# Side-chain changes in a nanobody against a Methanosarcinales peptidase A2 domain protein

The target, a peptidase A2 domain-containing protein from Methanosarcinales: MGRLYRAIEVASGDRHAYTVGFIDTGADKSVMSRRLADSMGMELKGRIEMVSASGHLIVGQQAEVGVRTLADDMTADIEIGVTDELFDDEIDENGVEVIIGLDFLEEVNMKIEFR

The starting nanobody: EVQLVESGGGVVQPGGSLRLSCAASGFDIRYYVLYWYRQAAGIERELIARINLAGITNYVDSVKGRFTISRDNSENTMYLQMNSLRAEDTGLYYCAASSFQDGSDEGTKYWGQGTLVTVSS

This is the structural model for those sequences.
């Protein structure tokens, strides 16, 4: 059983970017990397504390984004957390800039198959 | 047929520069995570640079500030600009690409054959 990744589009205002999202059914809230938010020129707001599926406290800001999965065209607008804490680890092979949590998954009623 | 073909390797003196190219055919690099790996003699192949679909880059510490990965989606080609080369940078350099388009949980990775970079006085 492998991990679940999706090519996605992230949209904020009239800005769009494609990236890799990791599907995390243990996360209540989706988050994105600060570097992606900055590259898109997103306006961030507030201070928020978030808890990942592993219980790690994440401090960040938030933004309104549209998220679309490219393979199956599942789309939702969410208030996404923005942090560099989960995305400043050593170089990895998947290039994940978005962790997709239950806020998105429940909105799109996504069926997830583990293999 | 999917292919990645590296070019631009060669012999250079320490402190010099090289620009590697990775030309892709059989797929559109726009939707792929792209990578450079290198392999020195007697060492496992290591990931040194990555550029994702959004153009976000990451590097291993030993090359940060000296190497720049970039992509040109219109030419279906990726590059590695290598500056301030050191003897330790000698090795085979491979490009690679990964797709996550079909909802597969592991992605498909394609590899080039490698181009040799030799940094010597």
């Amino acid at each position: 059983m492998g991990r679940l990744y999706r090519a996605i589009e992230v949209a904020s205002g009239d800005r769009h970017a494609y990236t890799v999202g990791f599907i995390d059914t243990g996360a209540d809230k989706s988050v994105m990397s600060r570097r992606l938010a900055d590259s898109m020129g997103m306006e961030l707001k507030g201070r928020i504390e978030m808890v990942s599926a592993s219980g790690h406290l994440i401090v960040g800001q938030q933004a309104e984004v549209g998220v679309r999965t490219l393979a199956d065209d599942m789309t939702a607008d969410i208030e996404i957390g923005v942090t560099d804490e989960l995305f400043d680890d050593e170089i990895d092979e998947n290039g994940v800039e978005v962790i997709i949590g239950l806020d998105f998954l429940e909105e799109v009623n996504m069926k997830i198959e583990f293999r | 047929e999917v292919q990645l073909v590296e070019s631009g390797g060669g012999v250079v003196q320490p402190g010099g520069s090289l620009r590697l190219s990775c030309a892709a055919s059989g797929f559109d690099i726009r939707y792929y995570v792209l990578y450079w790996y290198r392999q020195a003699a007697g060492i496992e192949r290591e990931l040194i640079a990555r550029i994702n679909l959004a153009g976000i880059t990451n590097y291993v510490d030993s090359v940060k500030g000296r190497f720049t990965i970039s992509r040109d989606n219109s030419e279906n080609t990726m590059y590695l600009q290598m500056n301030s080369l050191r003897a330790e940078d000698t090795g085979l350099y491979y490009c690679a690409a990964s797709s996550f388009q079909d909802g597969s949980d592991e992605g498909t990775k394609y590899w080039g054959q490698g181009t040799l970079v030799t940094v010597s006085s």

The site combined target strands (Leu4 to Ala7 and Tyr18 to Val20), a helix bearing Arg35 and Leu36, and an acidic stretch from Asp89 to Glu97. All structures and binding outcomes described here were computed, and none was measured. Residues are numbered sequentially along each chain, without an antibody scheme. Each mutant was compared with its parent, the best design up to that point.

(1) A54K/Y59F altered CDR2 of the starting design, which had no reliable pose from which to assign contacts. The predicted effect was negative. The mutant could not be placed reliably either, so contacts offered no explanation, and both changes were dropped.

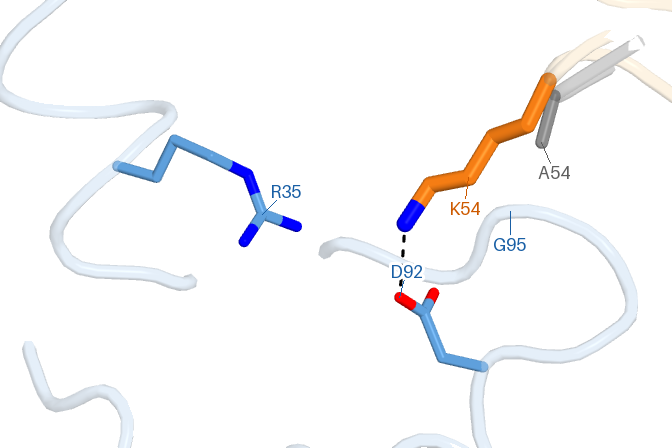
A54K near target Arg35, Asp92 and Gly95, with the parent overlaid on the mutant's pose, the old side chain gray, the new one orange and target residues blue. In every panel, a dashed line is a polar contact in that particular model; the text counts only contacts that most of the models share.

(2) I56F replaced a CDR2 isoleucine whose contacts were likewise unknown. The predicted effect was large and positive, and this mutant became the parent. The nanobody now took a defined position, with Phe56 against target Arg35, Leu36 and Glu97. The broad ring probably covered the leucine and the hydrocarbon stems of the charged residues better than a branched chain could.

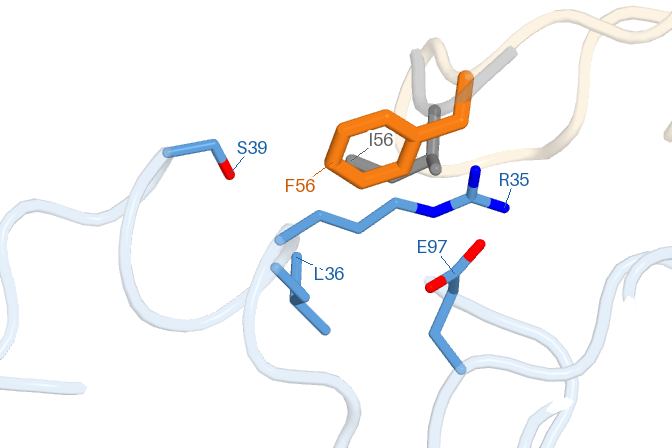
I56F with target Arg35, Leu36, Ser39 and Glu97.

(3) In L53E/D105K, the changes fell on a CDR2 leucine that lay against target Tyr18 and Thr19 and a CDR3 aspartate that touched target Leu4. The pair had a strongly negative predicted effect, and the defined pose was lost. Burying a glutamate beside the tyrosine may have been costly, as may the charge reversal in CDR3, but neither was tested alone.

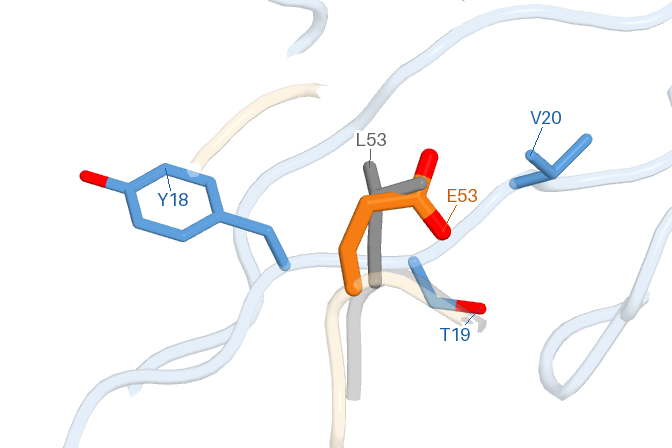
L53E overlaid on the parent's pose, with target Tyr18, Thr19 and Val20.

(4) R50N/F100I changed CDR2 and CDR3 together. Binder Arg50, though near the like charge of target Arg35, had formed a salt bridge with target Asp89 and hydrogen bonds to the backbone of Glu90, Ile91 and Glu93. Binder Phe100 had rested among target Tyr5, Arg6, Ala7, Val20 and Asn94. The predicted effect was negative by a wide margin. No dependable pose remained, plausibly because the smaller side chains could not maintain one or both sets of contacts.

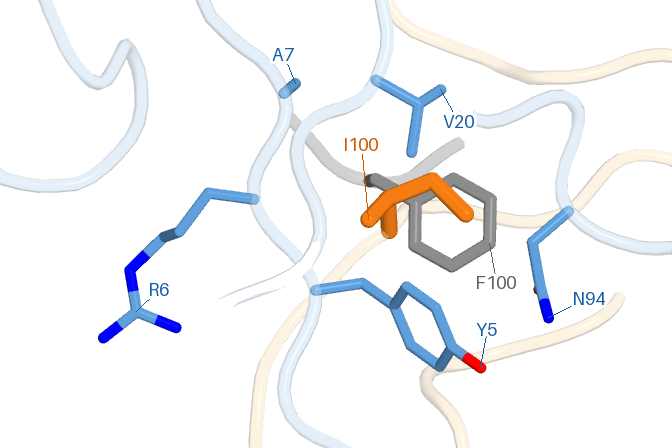
F100I with target Tyr5, Arg6, Ala7, Val20 and Asn94.

(5) Y31M/V33F lay in CDR1, where Tyr31 had leaned on target Tyr18 and Val33 had grazed target Val20 and Asn94. A large negative effect was predicted, and the mutant could not be placed with confidence. Loss of the aromatic contact, crowding by the new phenylalanine, or both may have been responsible.

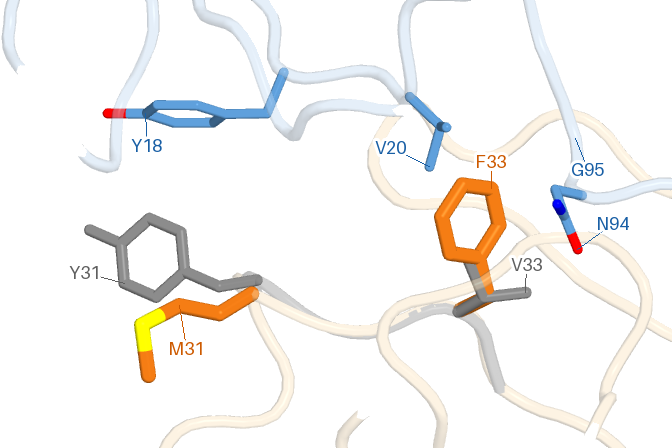
Y31M/V33F overlaid on the parent's pose, with target Tyr18, Val20, Asn94 and Gly95.

(6) S98L enlarged a CDR3 serine that had no persistent contact with the target. The predicted effect was about neutral, and the parent was kept. The leucine found no steady partner either, which probably explained the result. Elsewhere, binder Tyr31 gained contact with target Leu70, while binder Phe100 lost target Ala7.

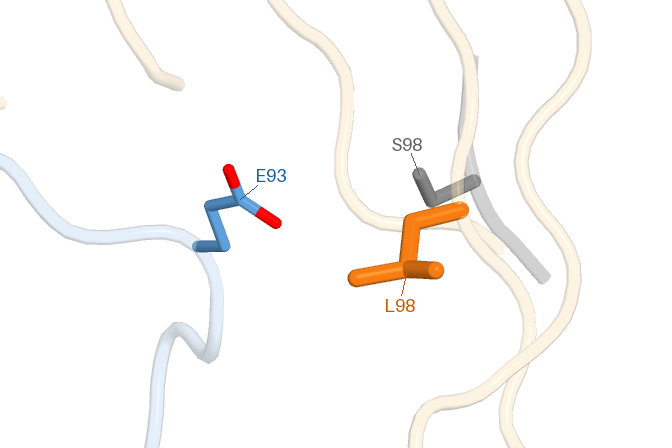
S98L with target Glu93.

(7) R50V removed, on its own, the arginine that had paired with target Asp89 and bonded to the neighbouring backbone. Its predicted effect was strongly negative. Valine only brushed target Glu93 and Gly95, and new packing of binder Val33 on target Asn94 and binder Leu47 on target Glu93 did not compensate. In line with mutant 4, the acidic stretch appeared to need a long, positively charged hydrogen-bond donor here.

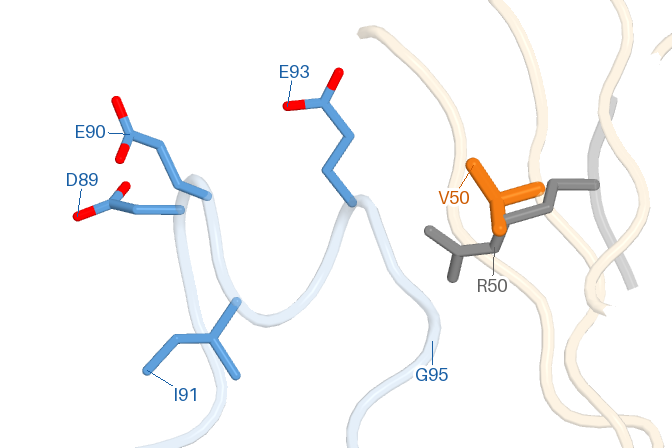
R50V with target Asp89, Glu90, Ile91, Glu93 and Gly95.

(8) D102Y replaced a CDR3 aspartate in glancing contact with target Ala71. The change had a large negative predicted effect. The tyrosine made no lasting target contact, although binder Tyr31 gained one with target Leu70. The contacts did not explain so large a loss.

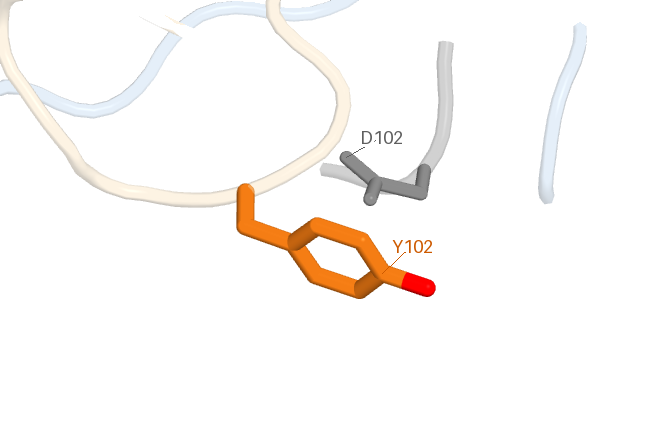
D102Y with the parent overlaid on the mutant's pose and no target residue close enough to draw.

(9) A54G removed the methyl group of a CDR2 alanine whose backbone was hydrogen-bonded to that of target Tyr18. The predicted effect was markedly negative. That bond survived, while binder Asn52 gained a bond to target Thr19 and binder Asn58 lost one to the backbone of target Asp89. Glycine may have made the loop more flexible and so more costly to hold in shape.

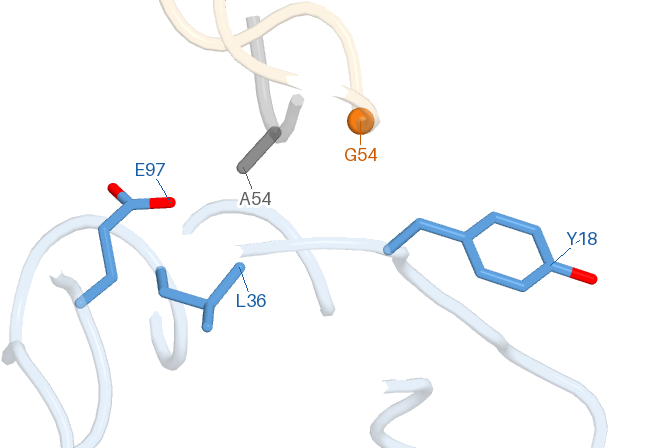
A54G with target Tyr18, Leu36 and Glu97.

(10) V33M lengthened the CDR1 valine that had only just reached target Val20 and Asn94. A negative effect was predicted, even though methionine made fuller contact with both and added target Gly95. Together with mutant 5, this suggested limited room for a larger side chain.

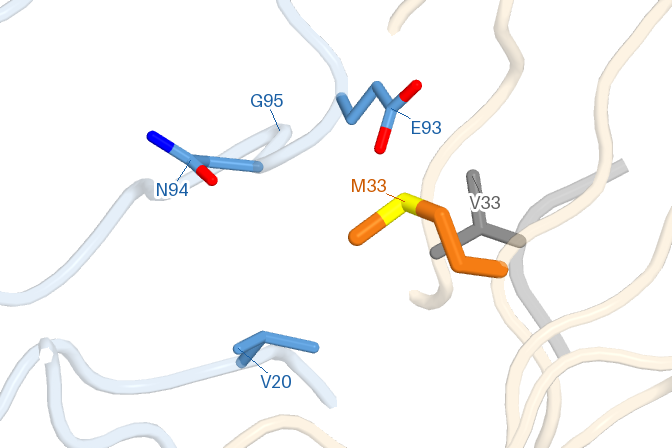
V33M with target Val20, Glu93, Asn94 and Gly95.

(11) L53P/N58K lay in CDR2. Binder Leu53 had rested on target Tyr18 and Thr19, and binder Asn58 had touched target Ile91 and bonded to the backbone of Asp89. The predicted effect was positive, and both changes were carried forward. Proline kept the leucine's partners and added target Val20, while lysine kept the backbone bond and lay along target Asp89, Glu90 and Ile91. A stiffer loop or a positive charge beside the acidic stretch could have helped, but their shares could not be separated.

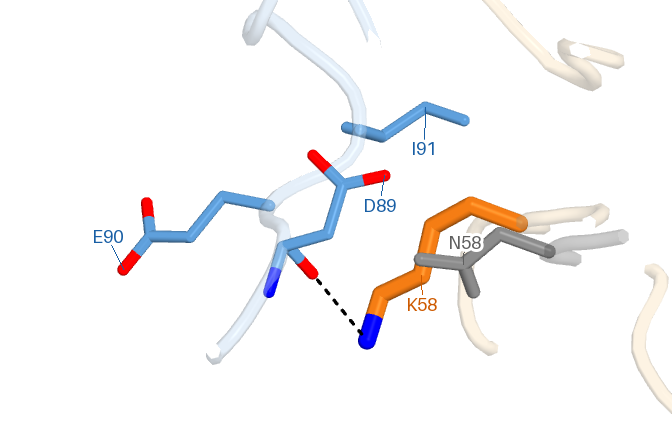
N58K with target Asp89, Glu90 and Ile91.

(12) S98L was made in the new parent, where the serine still lacked a steady target partner. The change had a positive predicted effect and was retained. Leucine lightly touched target Asn94, binder Val33 gained target Gly95, and binder Tyr35 bonded to the backbone of target Glu93. Binder Lys58 and Phe100 lost their bonds to the target backbone at Asp89 and Ala7, and binder Gln101 left target Leu70. Given the neutral result of mutant 6, the benefit probably came from a resettling of the interface that depended on L53P/N58K.

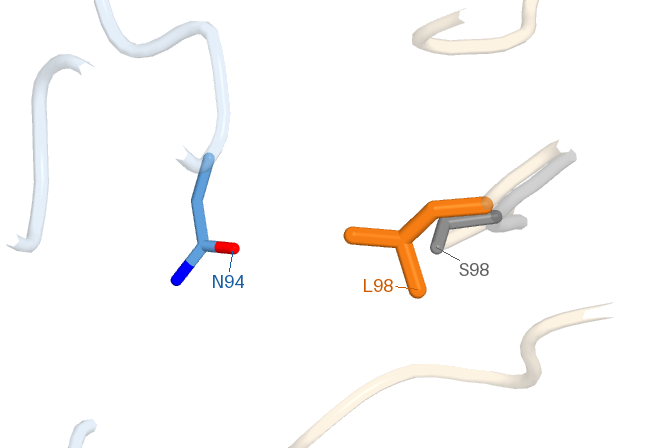
S98L with target Asn94.

(13) Y35H exchanged the CDR1 tyrosine that bonded to the backbone of target Glu93. The effect, as predicted, was negative. Histidine kept the bond, and binder Lys58 gained contact with target Asp92, so the contacts gave no clear cause. The shorter side chain may have bonded with poorer geometry.

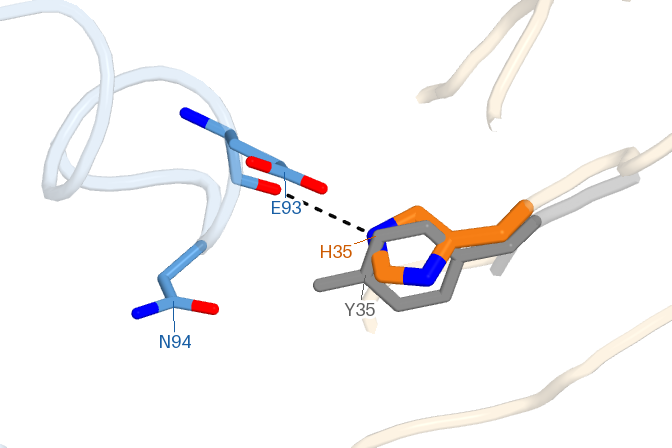
Y35H with target Glu93 and Asn94.

(14) F100V replaced the CDR3 ring seated among target Tyr5, Arg6, Ala7, Val20 and Asn94. Here the predicted effect was negative. Valine kept all those partners except Asn94, which binder Tyr35 and Leu98 engaged instead as contacts around target Glu93 rearranged. Consistent with mutant 4, a smaller branched chain seemed to fill this space less well than phenylalanine.

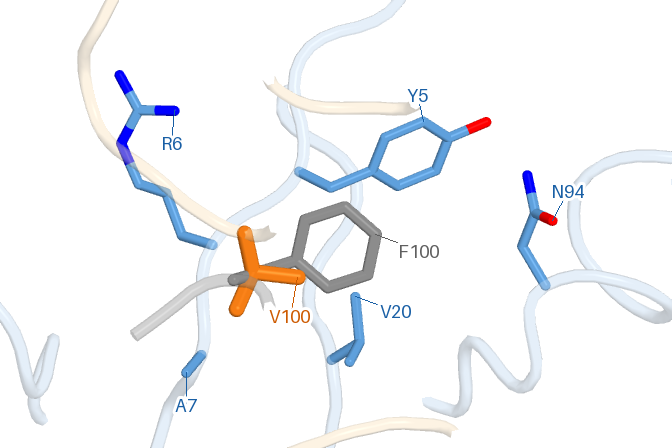
F100V with target Tyr5, Arg6, Ala7, Val20 and Asn94.

(15) N52H altered a CDR2 asparagine that was hydrogen-bonded to target Glu97 and the backbone of Gly95. It gave a negative predicted effect. Histidine kept the Gly95 bond and added one to target Thr19, but merely lay against Glu97. Binder Arg50, Phe56 and Lys58 gained contacts, whereas binder Val33 and Leu47 lost theirs. The larger ring may have displaced the nanobody while giving up a well-placed amide bond to the glutamate.

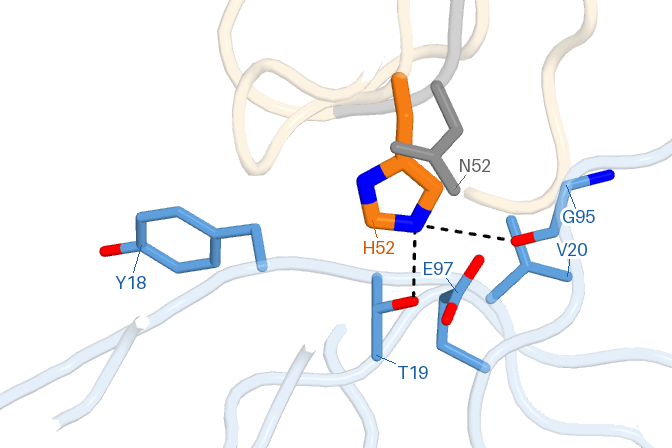
N52H with target Tyr18, Thr19, Val20, Gly95 and Glu97.

(16) E106F replaced a CDR3 glutamate that skimmed target Gly2 and Arg3. The predicted effect proved negative. Phenylalanine lay more fully against both and reached target Leu4. Packing on this possibly mobile chain end may have been worth less than a negative charge near the arginine.

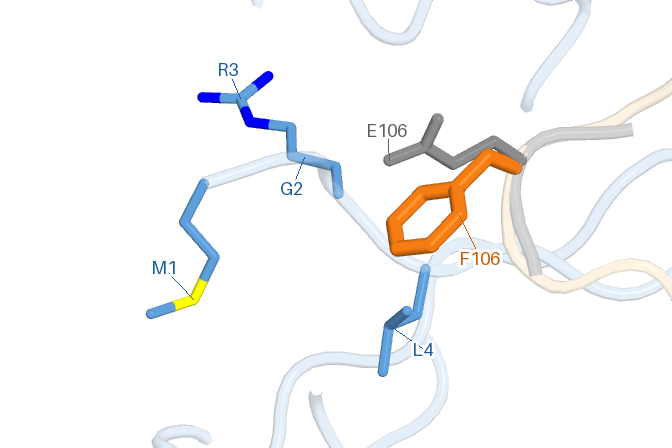
E106F with target Met1, Gly2, Arg3 and Leu4.

The best design was mutant 12, which carried L53P/I56F/N58K/S98L. Together these changes had a large positive predicted effect relative to the start and gave a confidently modelled interface.

Its sequence: EVQLVESGGGVVQPGGSLRLSCAASGFDIRYYVLYWYRQAAGIERELIARINPAGFTKYVDSVKGRFTISRDNSENTMYLQMNSLRAEDTGLYYCAALSFQDGSDEGTKYWGQGTLVTVSS

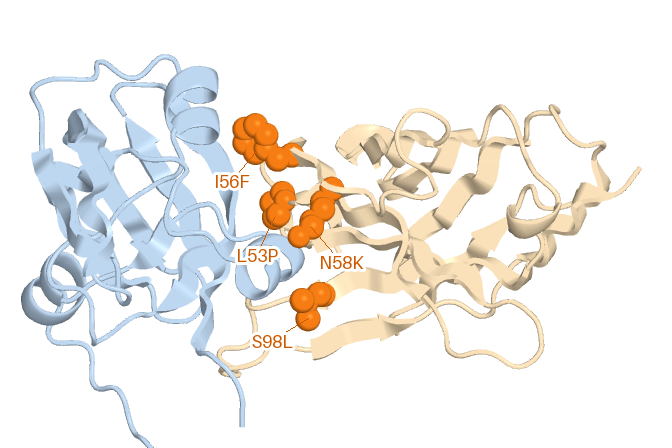
The whole final complex, with the target pale blue, the binder pale orange and side chains that differ from the start as orange spheres.

The predictions favored a binder with aromatic anchors: Phe56 on the target helix at Arg35 and Leu36, and Phe100 on the target strands at Tyr5 to Ala7 and Val20. Along the target's acidic stretch they favored hydrogen-bond donors of suitable reach, namely binder Tyr35, Arg50 and Asn52. Binder Lys58, which ended in salt bridges with target Asp89 and Asp92, was favored jointly with Pro53 beside target Tyr18, and binder Leu98 helped only once that pair was present.

Small side chains were preferred at binder Val33 and Ala54, and the acids Asp102 and Glu106 fared better than aromatic replacements. The changes to avoid were shortening binder Arg50 or Phe100, enlarging Val33 or Asn52, and placing histidine at 35 or glycine at 54. Added contact alone did not ensure better predicted binding.